# Fitting a minibinder to a cobalamin-binding domain

This site asks a binder to cover exposed methionine, leucine and aromatic side chains while also satisfying the acids, arginines and backbone groups among them. Burying a greasy patch generally helps, but burying a charge without a partner is costly.

The target is a cobalamin B12-binding domain-containing protein from Methylobacterium: MGRLQRIMHDLTARFRSEPAPDPHGRSIFLMSCPGETHSFGLSLVERFFRDAGWDVTSAAHEPHSDVIRTASTGWFDVIGVSLGCETLLPALTRTVTELRRASRNPSVRVMVGGPIFLENPDHSALVGADATASDARLALTIAESLLDPRARPC

The starting design is a 68-residue minibinder: SSRAEVERAARDYVVSPAFLRGENSFIDDSLIEGFGFFELDGVTYNVKAEFDPDDNELTLRVRELPPQ

In silico complex, binder last:
Amino acid sequence: MGRLQRIMHDLTARFRSEPAPDPHGRSIFLMSCPGETHSFGLSLVERFFRDAGWDVTSAAHEPHSDVIRTASTGWFDVIGVSLGCETLLPALTRTVTELRRASRNPSVRVMVGGPIFLENPDHSALVGADATASDARLALTIAESLLDPRARPC
Amino acid sequence: SSRAEVERAARDYVVSPAFLRGENSFIDDSLIEGFGFFELDGVTYNVKAEFDPDDNELTLRVRELPPQ
Repeated sequence: MGRLQRIMHDLTARFRSEPAPDPHGRSIFLMSCPGETHSFGLSLVERFFRDAGWDVTSAAHEPHSDVIRTASTGWFDVIGVSLGCETLLPALTRTVTELRRASRNPSVRVMVGGPIFLENPDHSALVGADATASDARLALTIAESLLDPRARPC
Repeated sequence: SSRAEVERAARDYVVSPAFLRGENSFIDDSLIEGFGFFELDGVTYNVKAEFDPDDNELTLRVRELPPQ
């Protein structure tokens, strides 16, 4: 039995009933591209989204199978994948495809980020992402724009 | 269903054998988080269970999903 399973089993009477940080359900799942050895500011991105009231799940160092299970059992409005190395663009492309297939949210938005997208902004279209972001503050602005019903095509 | 009924159903769900076995759910020990889906009165909900090791408590976040 895993550690969290045991905790849940033993703590049935110790639940905290508190409002979610974003009561309207804005949630983001943040991860690094498979094969990436650095998070490239992912912890800063996490802080920006948490400060803005988002429900943040982060998997910077998780096995890929667990990442896919998280995507298929959670509900995320946005999934963000960071990449620092251009040689990982094929892996990023596969990852974006896998995340869309696994997501229980059929309207999930996928963002990709990292410094390589400043030099070649067309890379987001090649990997199948909905948007790119080159820094943490811009990532938050773009994520909010992607979820704005007035800005999205039908 | 009332908010209180939904919260009680979520609490019952995350300690249920189905959730703990991974039936339409997943517990990530590395993140100290669990995720899953349950139904109440024909409405589907997603729950995220997050363990706070500092307080030794589980926080449940429940979201009503749109109809299929």

All structures and binding effects here are computed, and only experiments could confirm them. Each variant carries binder mutations made on the running best, initially the starting design.

## Strand 4 and the strand 1 edge

The first variant combines S25→D, L31→A and L58→V. The backbone of S25 hydrogen-bonds to target R69, and loop residue L31 grazes target E62. L58, on strand 4, rests against target M8 and F15 and pairs its backbone with target R16.

Predicted affinity falls sharply, and no reliable binding mode emerges. Valine may be too short for that hydrophobic patch, although the other mutations could contribute.

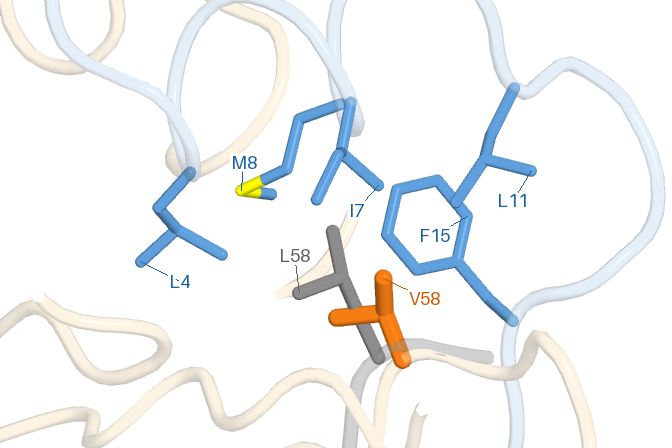
L58→V near target M8, L11 and F15, with the old side chain gray, the new one orange and target residues blue. Each close-up shows one of several predicted models, with close polar atoms joined by dashes; the discussion ignores those that don't recur across predictions.

Next come N24→H, in a loop brushing target T73 and R104, and S25→M, beside target R69. Again predicted affinity falls steeply, leaving the binder's placement uncertain. Serine's contact uses its backbone, which any replacement retains, so the contacts offer no clear explanation.

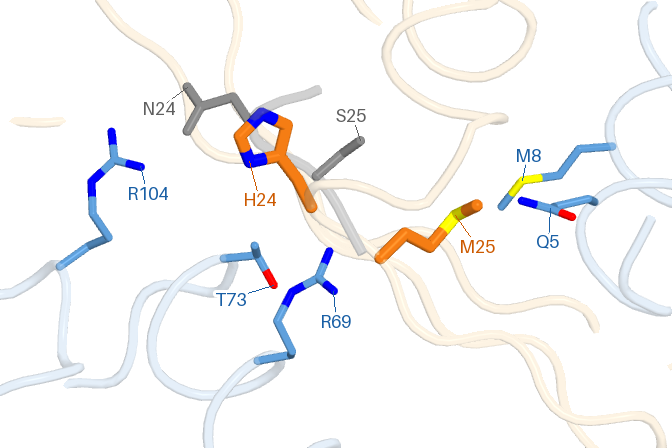
N24→H and S25→M near target R69, T73 and R104.

V14→I enlarges a helix 1 residue that skims target M8 and F15. It comes with R63→K on strand 4, where arginine lies against target W75, salt-bridges target D77 and hydrogen-bonds to the backbone of target G25.

Predicted affinity falls. Lysine keeps those contacts and I14 reaches target M8, but binder F51 loses target L4 and binder L58 loses target F15. Disturbed packing nearby may be the cost.

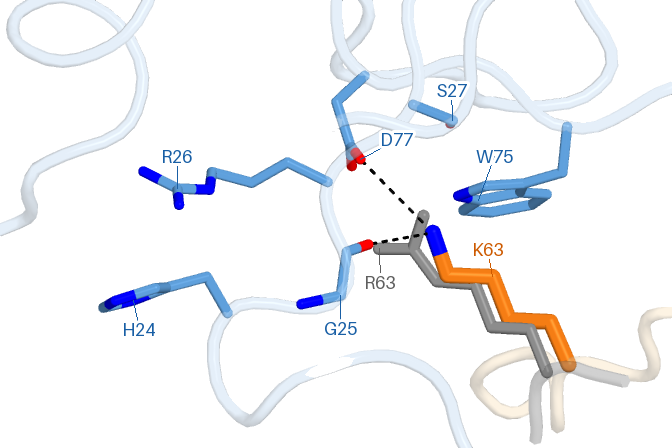
R63→K beside target G25, W75 and D77.

Another variant joins R11→K, E57→D and R63→D. R11 on helix 1 leans on target F15, while E57 and R63 form salt bridges with target R16 and D77, respectively. The result is a large fall in predicted affinity, without a dependable complex. Placing an acid beside target D77 plausibly turns attraction into repulsion.

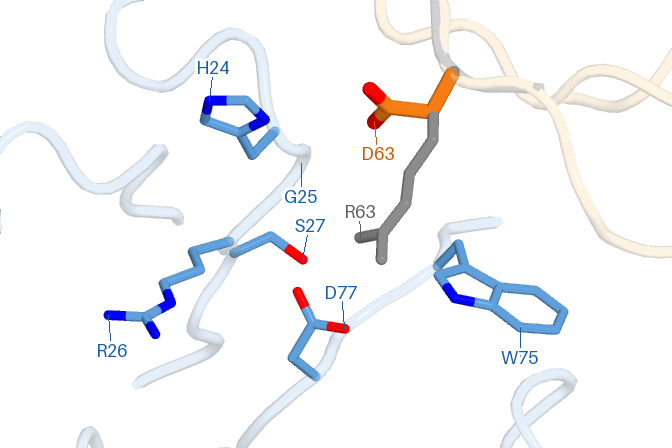
R63→D near target S27, W75 and D77.

## The central strands and surrounding contacts

E33→R changes a strand 2 residue that only grazes target L4 and T57, and F51→L changes a strand 3 residue resting on target L4 and I7. Predicted affinity rises sharply, and this variant becomes the running best.

R33 hydrogen-bonds to the backbone of target S58, and L51 sits against target R3 and I7. Binder D52 gains a salt bridge to target R16, though binder G36 loses its backbone bond to target T73. Arginine can donate a hydrogen bond where glutamate cannot, which may help, but neither mutation is tested alone.

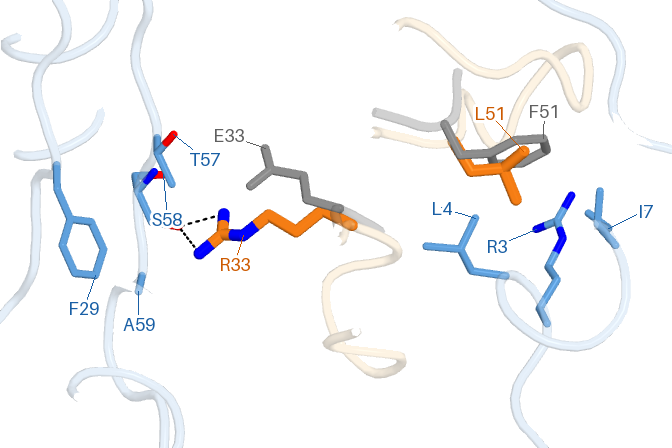
F51→L and E33→R with target R3, I7, T57 and S58.

On that background come V14→W, D55→Y and E64→W. V14 now contacts target M8 and F15, binder D55 bonds to target R14 and R16 from a loop, and E64 on strand 4 brushes target P23.

Predicted affinity falls a long way. W14 touches target M8 and W64 reaches target H24, but Y55 has no lasting contact. Binder F19 and L20 both leave target M8, suggesting that tryptophan crowds them out, on top of the salt bridge lost with aspartate.

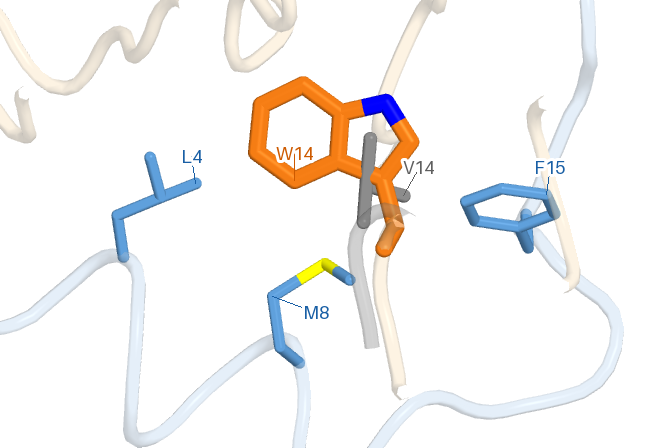
V14→W near target L4, M8 and F15.

S30→R and L31→R alter the loop beside target E62, which accepts a hydrogen bond from the serine and touches the leucine. A steep fall in predicted affinity follows. Neither arginine settles on the target, and binder F26 loses target D66, R69 and T73. A nearby opposite charge is apparently insufficient without suitable geometry.

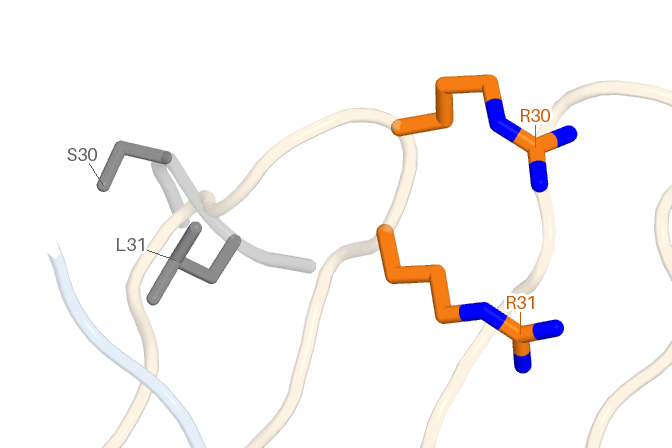
L31→R and S30→R on the binder.

F37→M replaces a strand 2 ring lying against target T73 and R104, while R63→E replaces the partner of target D77. Predicted affinity falls heavily, and the binder cannot be placed reliably. As with aspartate at position 63, charge repulsion is a likely factor, and losing the ring may add to it.

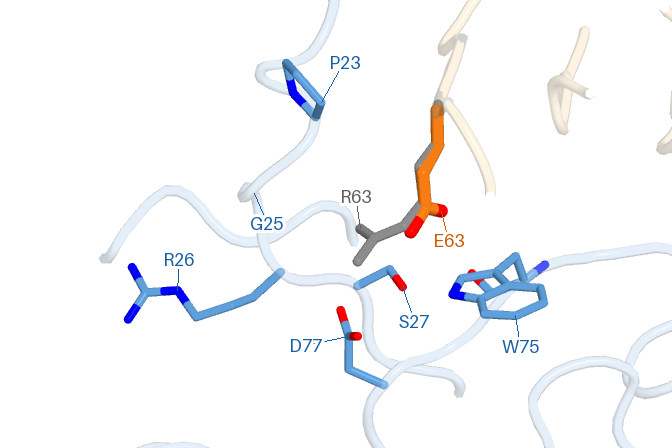
R63→E near target G25, W75 and D77.

The next variant carries V15→T, I32→N and G34→A. V15 on helix 1 contacts target L11, while I32 and G34 on strand 2 scarcely reach target L4. Predicted affinity rises, so all three mutations join the running best.

The new residues touch the target only lightly. Elsewhere, binder N24 bonds to target R104, binder L51 reaches target L4 and the backbone of binder P53 bonds to target R3, while some other contacts lapse. The benefit may be indirect, through a small change in seating.

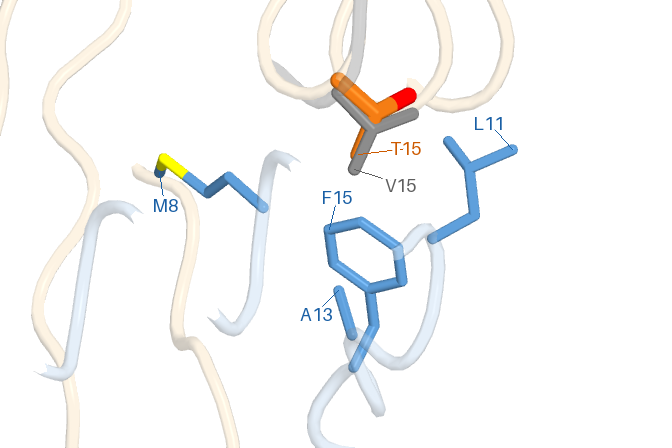
V15→T among target M8, L11, A13 and F15.

R33→E changes the arginine that touches target T57 and bonds to target S58, and A49→H enlarges a strand 3 residue just within reach of target M8. Predicted affinity falls sharply, and the binder docks differently. H49 contacts target M8 and A13, while E33 merely grazes target L4. This supports a role for arginine, though histidine's bulk could also move the binder.

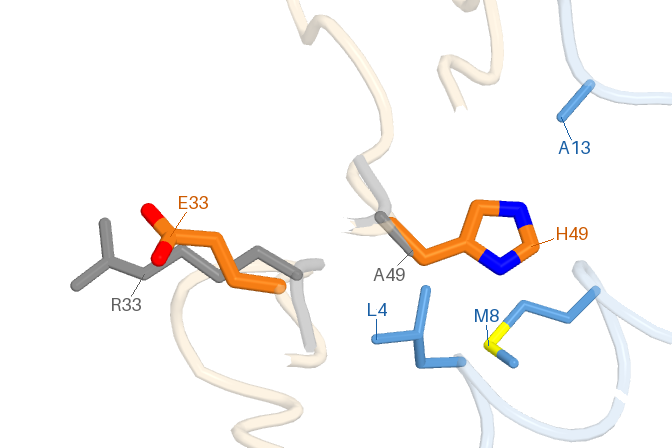
R33→E and A49→H with target L4, M8 and A13.

## Around the target's threonines and tryptophan

F35→L and N46→R act on one patch. F35 on strand 2 nestles among target T57, T70, T73, G74 and F76, and N46 on strand 3 hydrogen-bonds to the backbone of target T73 and W75.

There is a large fall in predicted affinity, with no trustworthy binding mode. Leucine probably covers less of this surface than a flat ring, and arginine may be too long to reproduce asparagine's bonds.

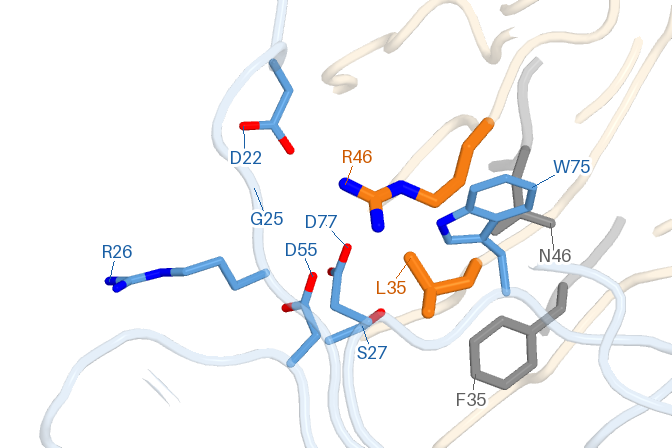
N46→R and F35→L, with target D55, W75 and D77.

F26→E, A34→Y and A49→L come together. F26 on strand 1 spans target D66, R69 and T73, while both alanines sit lightly by target M8. Here predicted affinity falls.

Y34 and L49 both reach target L4, but E26 loses target D66, and helix 2 gives up contacts with target M8 and H9. The added bulk may displace that helix, and glutamate may sit poorly near another acid.

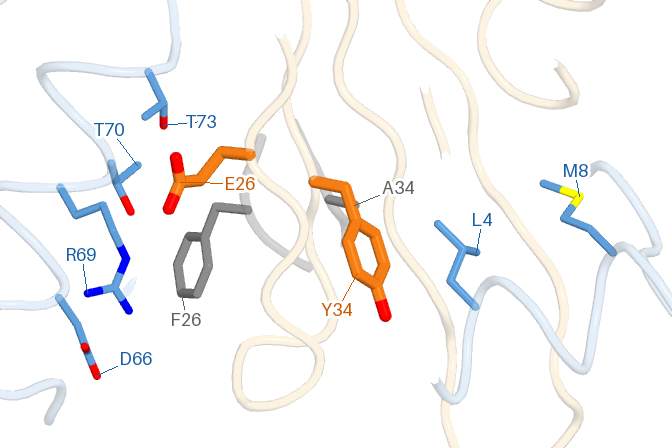
F26→E and A34→Y near target L4, D66, R69 and T73.

## The loops and outer rim

The next set is P53→A, R61→T and L65→F. The backbone of P53 bonds to target R3, R61 on strand 4 salt-bridges target D55, and loop residue L65 rests on target W75. Predicted affinity falls steeply.

A53 and F65 preserve their predecessors' contacts, whereas T61 touches target P21 instead. The missing salt bridge is a reasonable suspect, although hydrogen bonds to target R69 and R104 also disappear.

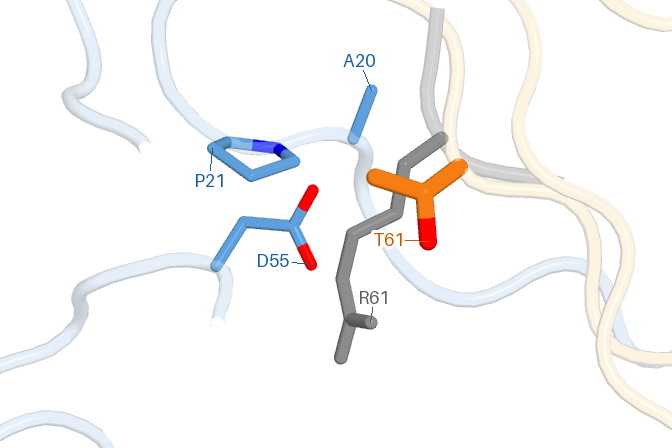
R61→T with target A20, P21 and D55.

R3→Y changes a helix 1 residue with no stable target contact. It accompanies the loop mutations N24→D, at the hydrogen bond to target R104, and L31→F, against target E62. Predicted affinity is essentially unchanged, and the running best stays.

Y3 bonds to the backbone of target E18 and P19, D24 salt-bridges target R104, and F31 covers target A59 and E62. These extra contacts may only repay the cost of shedding water and ordering a loop.

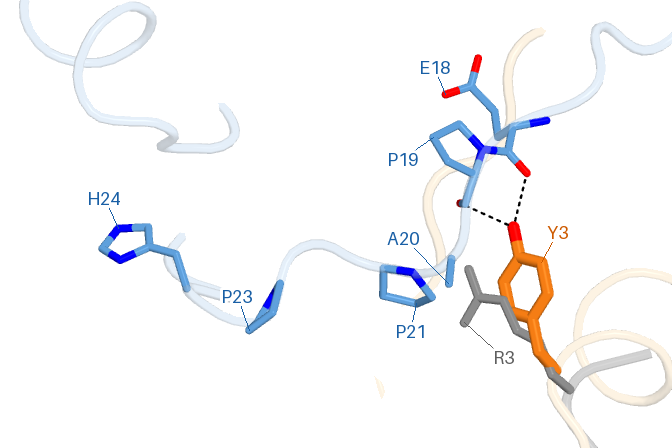
R3→Y alongside target E18, P19, A20 and P21.

## The target's N-terminal helix and adjoining loop

G36→L adds a side chain on strand 2 where glycine skims target T73, and L60→E replaces a strand 4 contact with target F15. Predicted affinity falls markedly, far below the running best.

The binder shifts, with L36 on target L11 and E60 salt-bridging target R14, and its bonds to target R69 and R104 break. The new ion pair seemingly cannot compensate for the original packing.

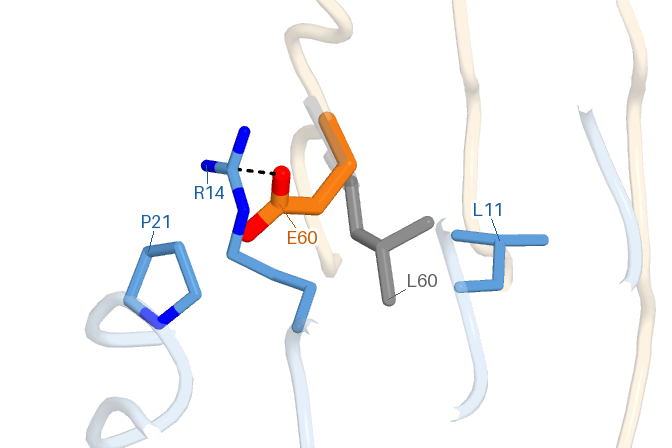
L60→E near target L11, R14 and P21.

Then come L20→Y, A49→Y and P53→L. L20 on helix 2 contacts target M8 and H9, A49 grazes target M8, and P53 bonds to target R3. Predicted affinity falls.

Y20 lies against target Q5, L53 loses the backbone bond, and Y49 meets target M8 as binder F19 leaves it. Every larger residue tried at position 49 accompanies a fall, which hints at limited room.

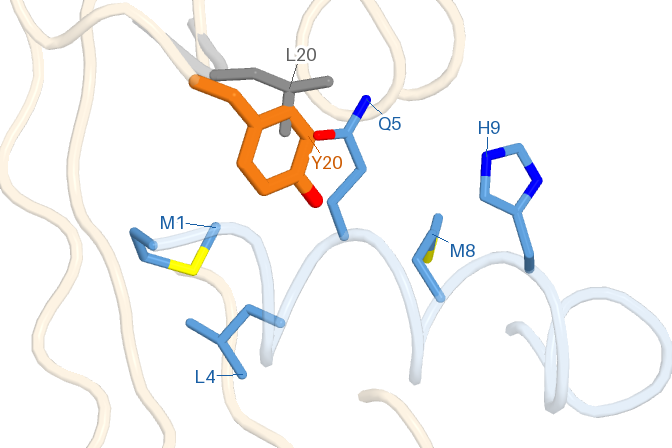
L20→Y beside target Q5, M8 and H9.

F37→H changes the ring against target T73 and R104, and L60→M changes the leucine on target F15. Predicted affinity falls sharply, and no convincing complex forms. Histidine is more polar and methionine more flexible than the residues they replace, so either could weaken the packing.

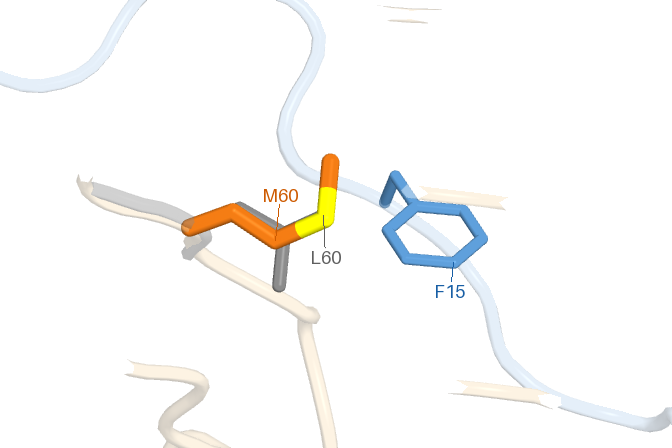
L60→M next to target F15.

I27→T, L58→E and P66→D each alter a nonpolar contact. I27 on strand 1 touches target L4 and Q5, L58 covers target M8 and F15, and P66 in the tail rests on target W75. The fall in predicted affinity is large, with no reliable placement. Polar groups, especially acids, probably pay too much to leave water for these surfaces.

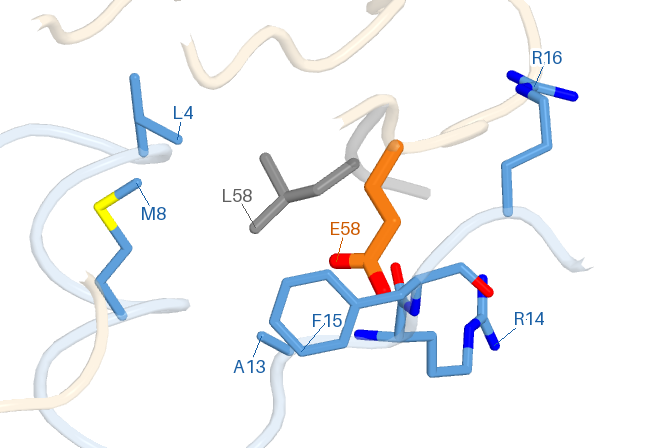
L58→E near target M8, R14, F15 and R16.

## What this target wants

The best design overall carries V15→T, I32→N, E33→R, G34→A and F51→L. Its modelled interface is confident, and its predicted affinity is far above that of the start.

Its sequence is: SSRAEVERAARDYVTSPAFLRGENSFIDDSLNRAFGFFELDGVTYNVKAELDPDDNELTLRVRELPPQ

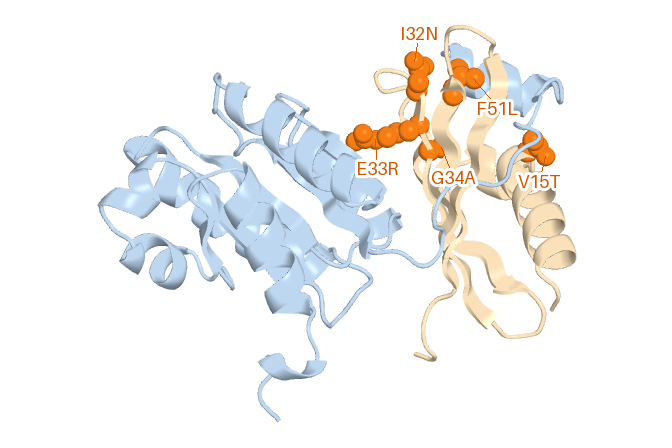
The final complex, with the target pale blue, the binder pale orange and side chains that differ from the start as orange spheres.

The predictions favor hydrophobic cover in two regions. Binder L58 and L60 meet target F15, with binder F19, L20, I27 and L51 along the neighboring helix. The rings of binder F26, F35 and F37 surround target T73.

Around these patches, they favor well-placed polar partners: arginines at binder 33, 61 and 63 for the backbone of target S58 and the acids of target D55 and D77, a short amide at binder 46, and acids at binder 52, 55 and 57 for target R16.

They disfavor acids at binder 58, 60 and 63, added bulk at binder 14 and 49, and paired arginines at binder 30 and 31. Because the mutations come in groups, these preferences remain inferences. In these models, a new contact seldom pays when it displaces established packing.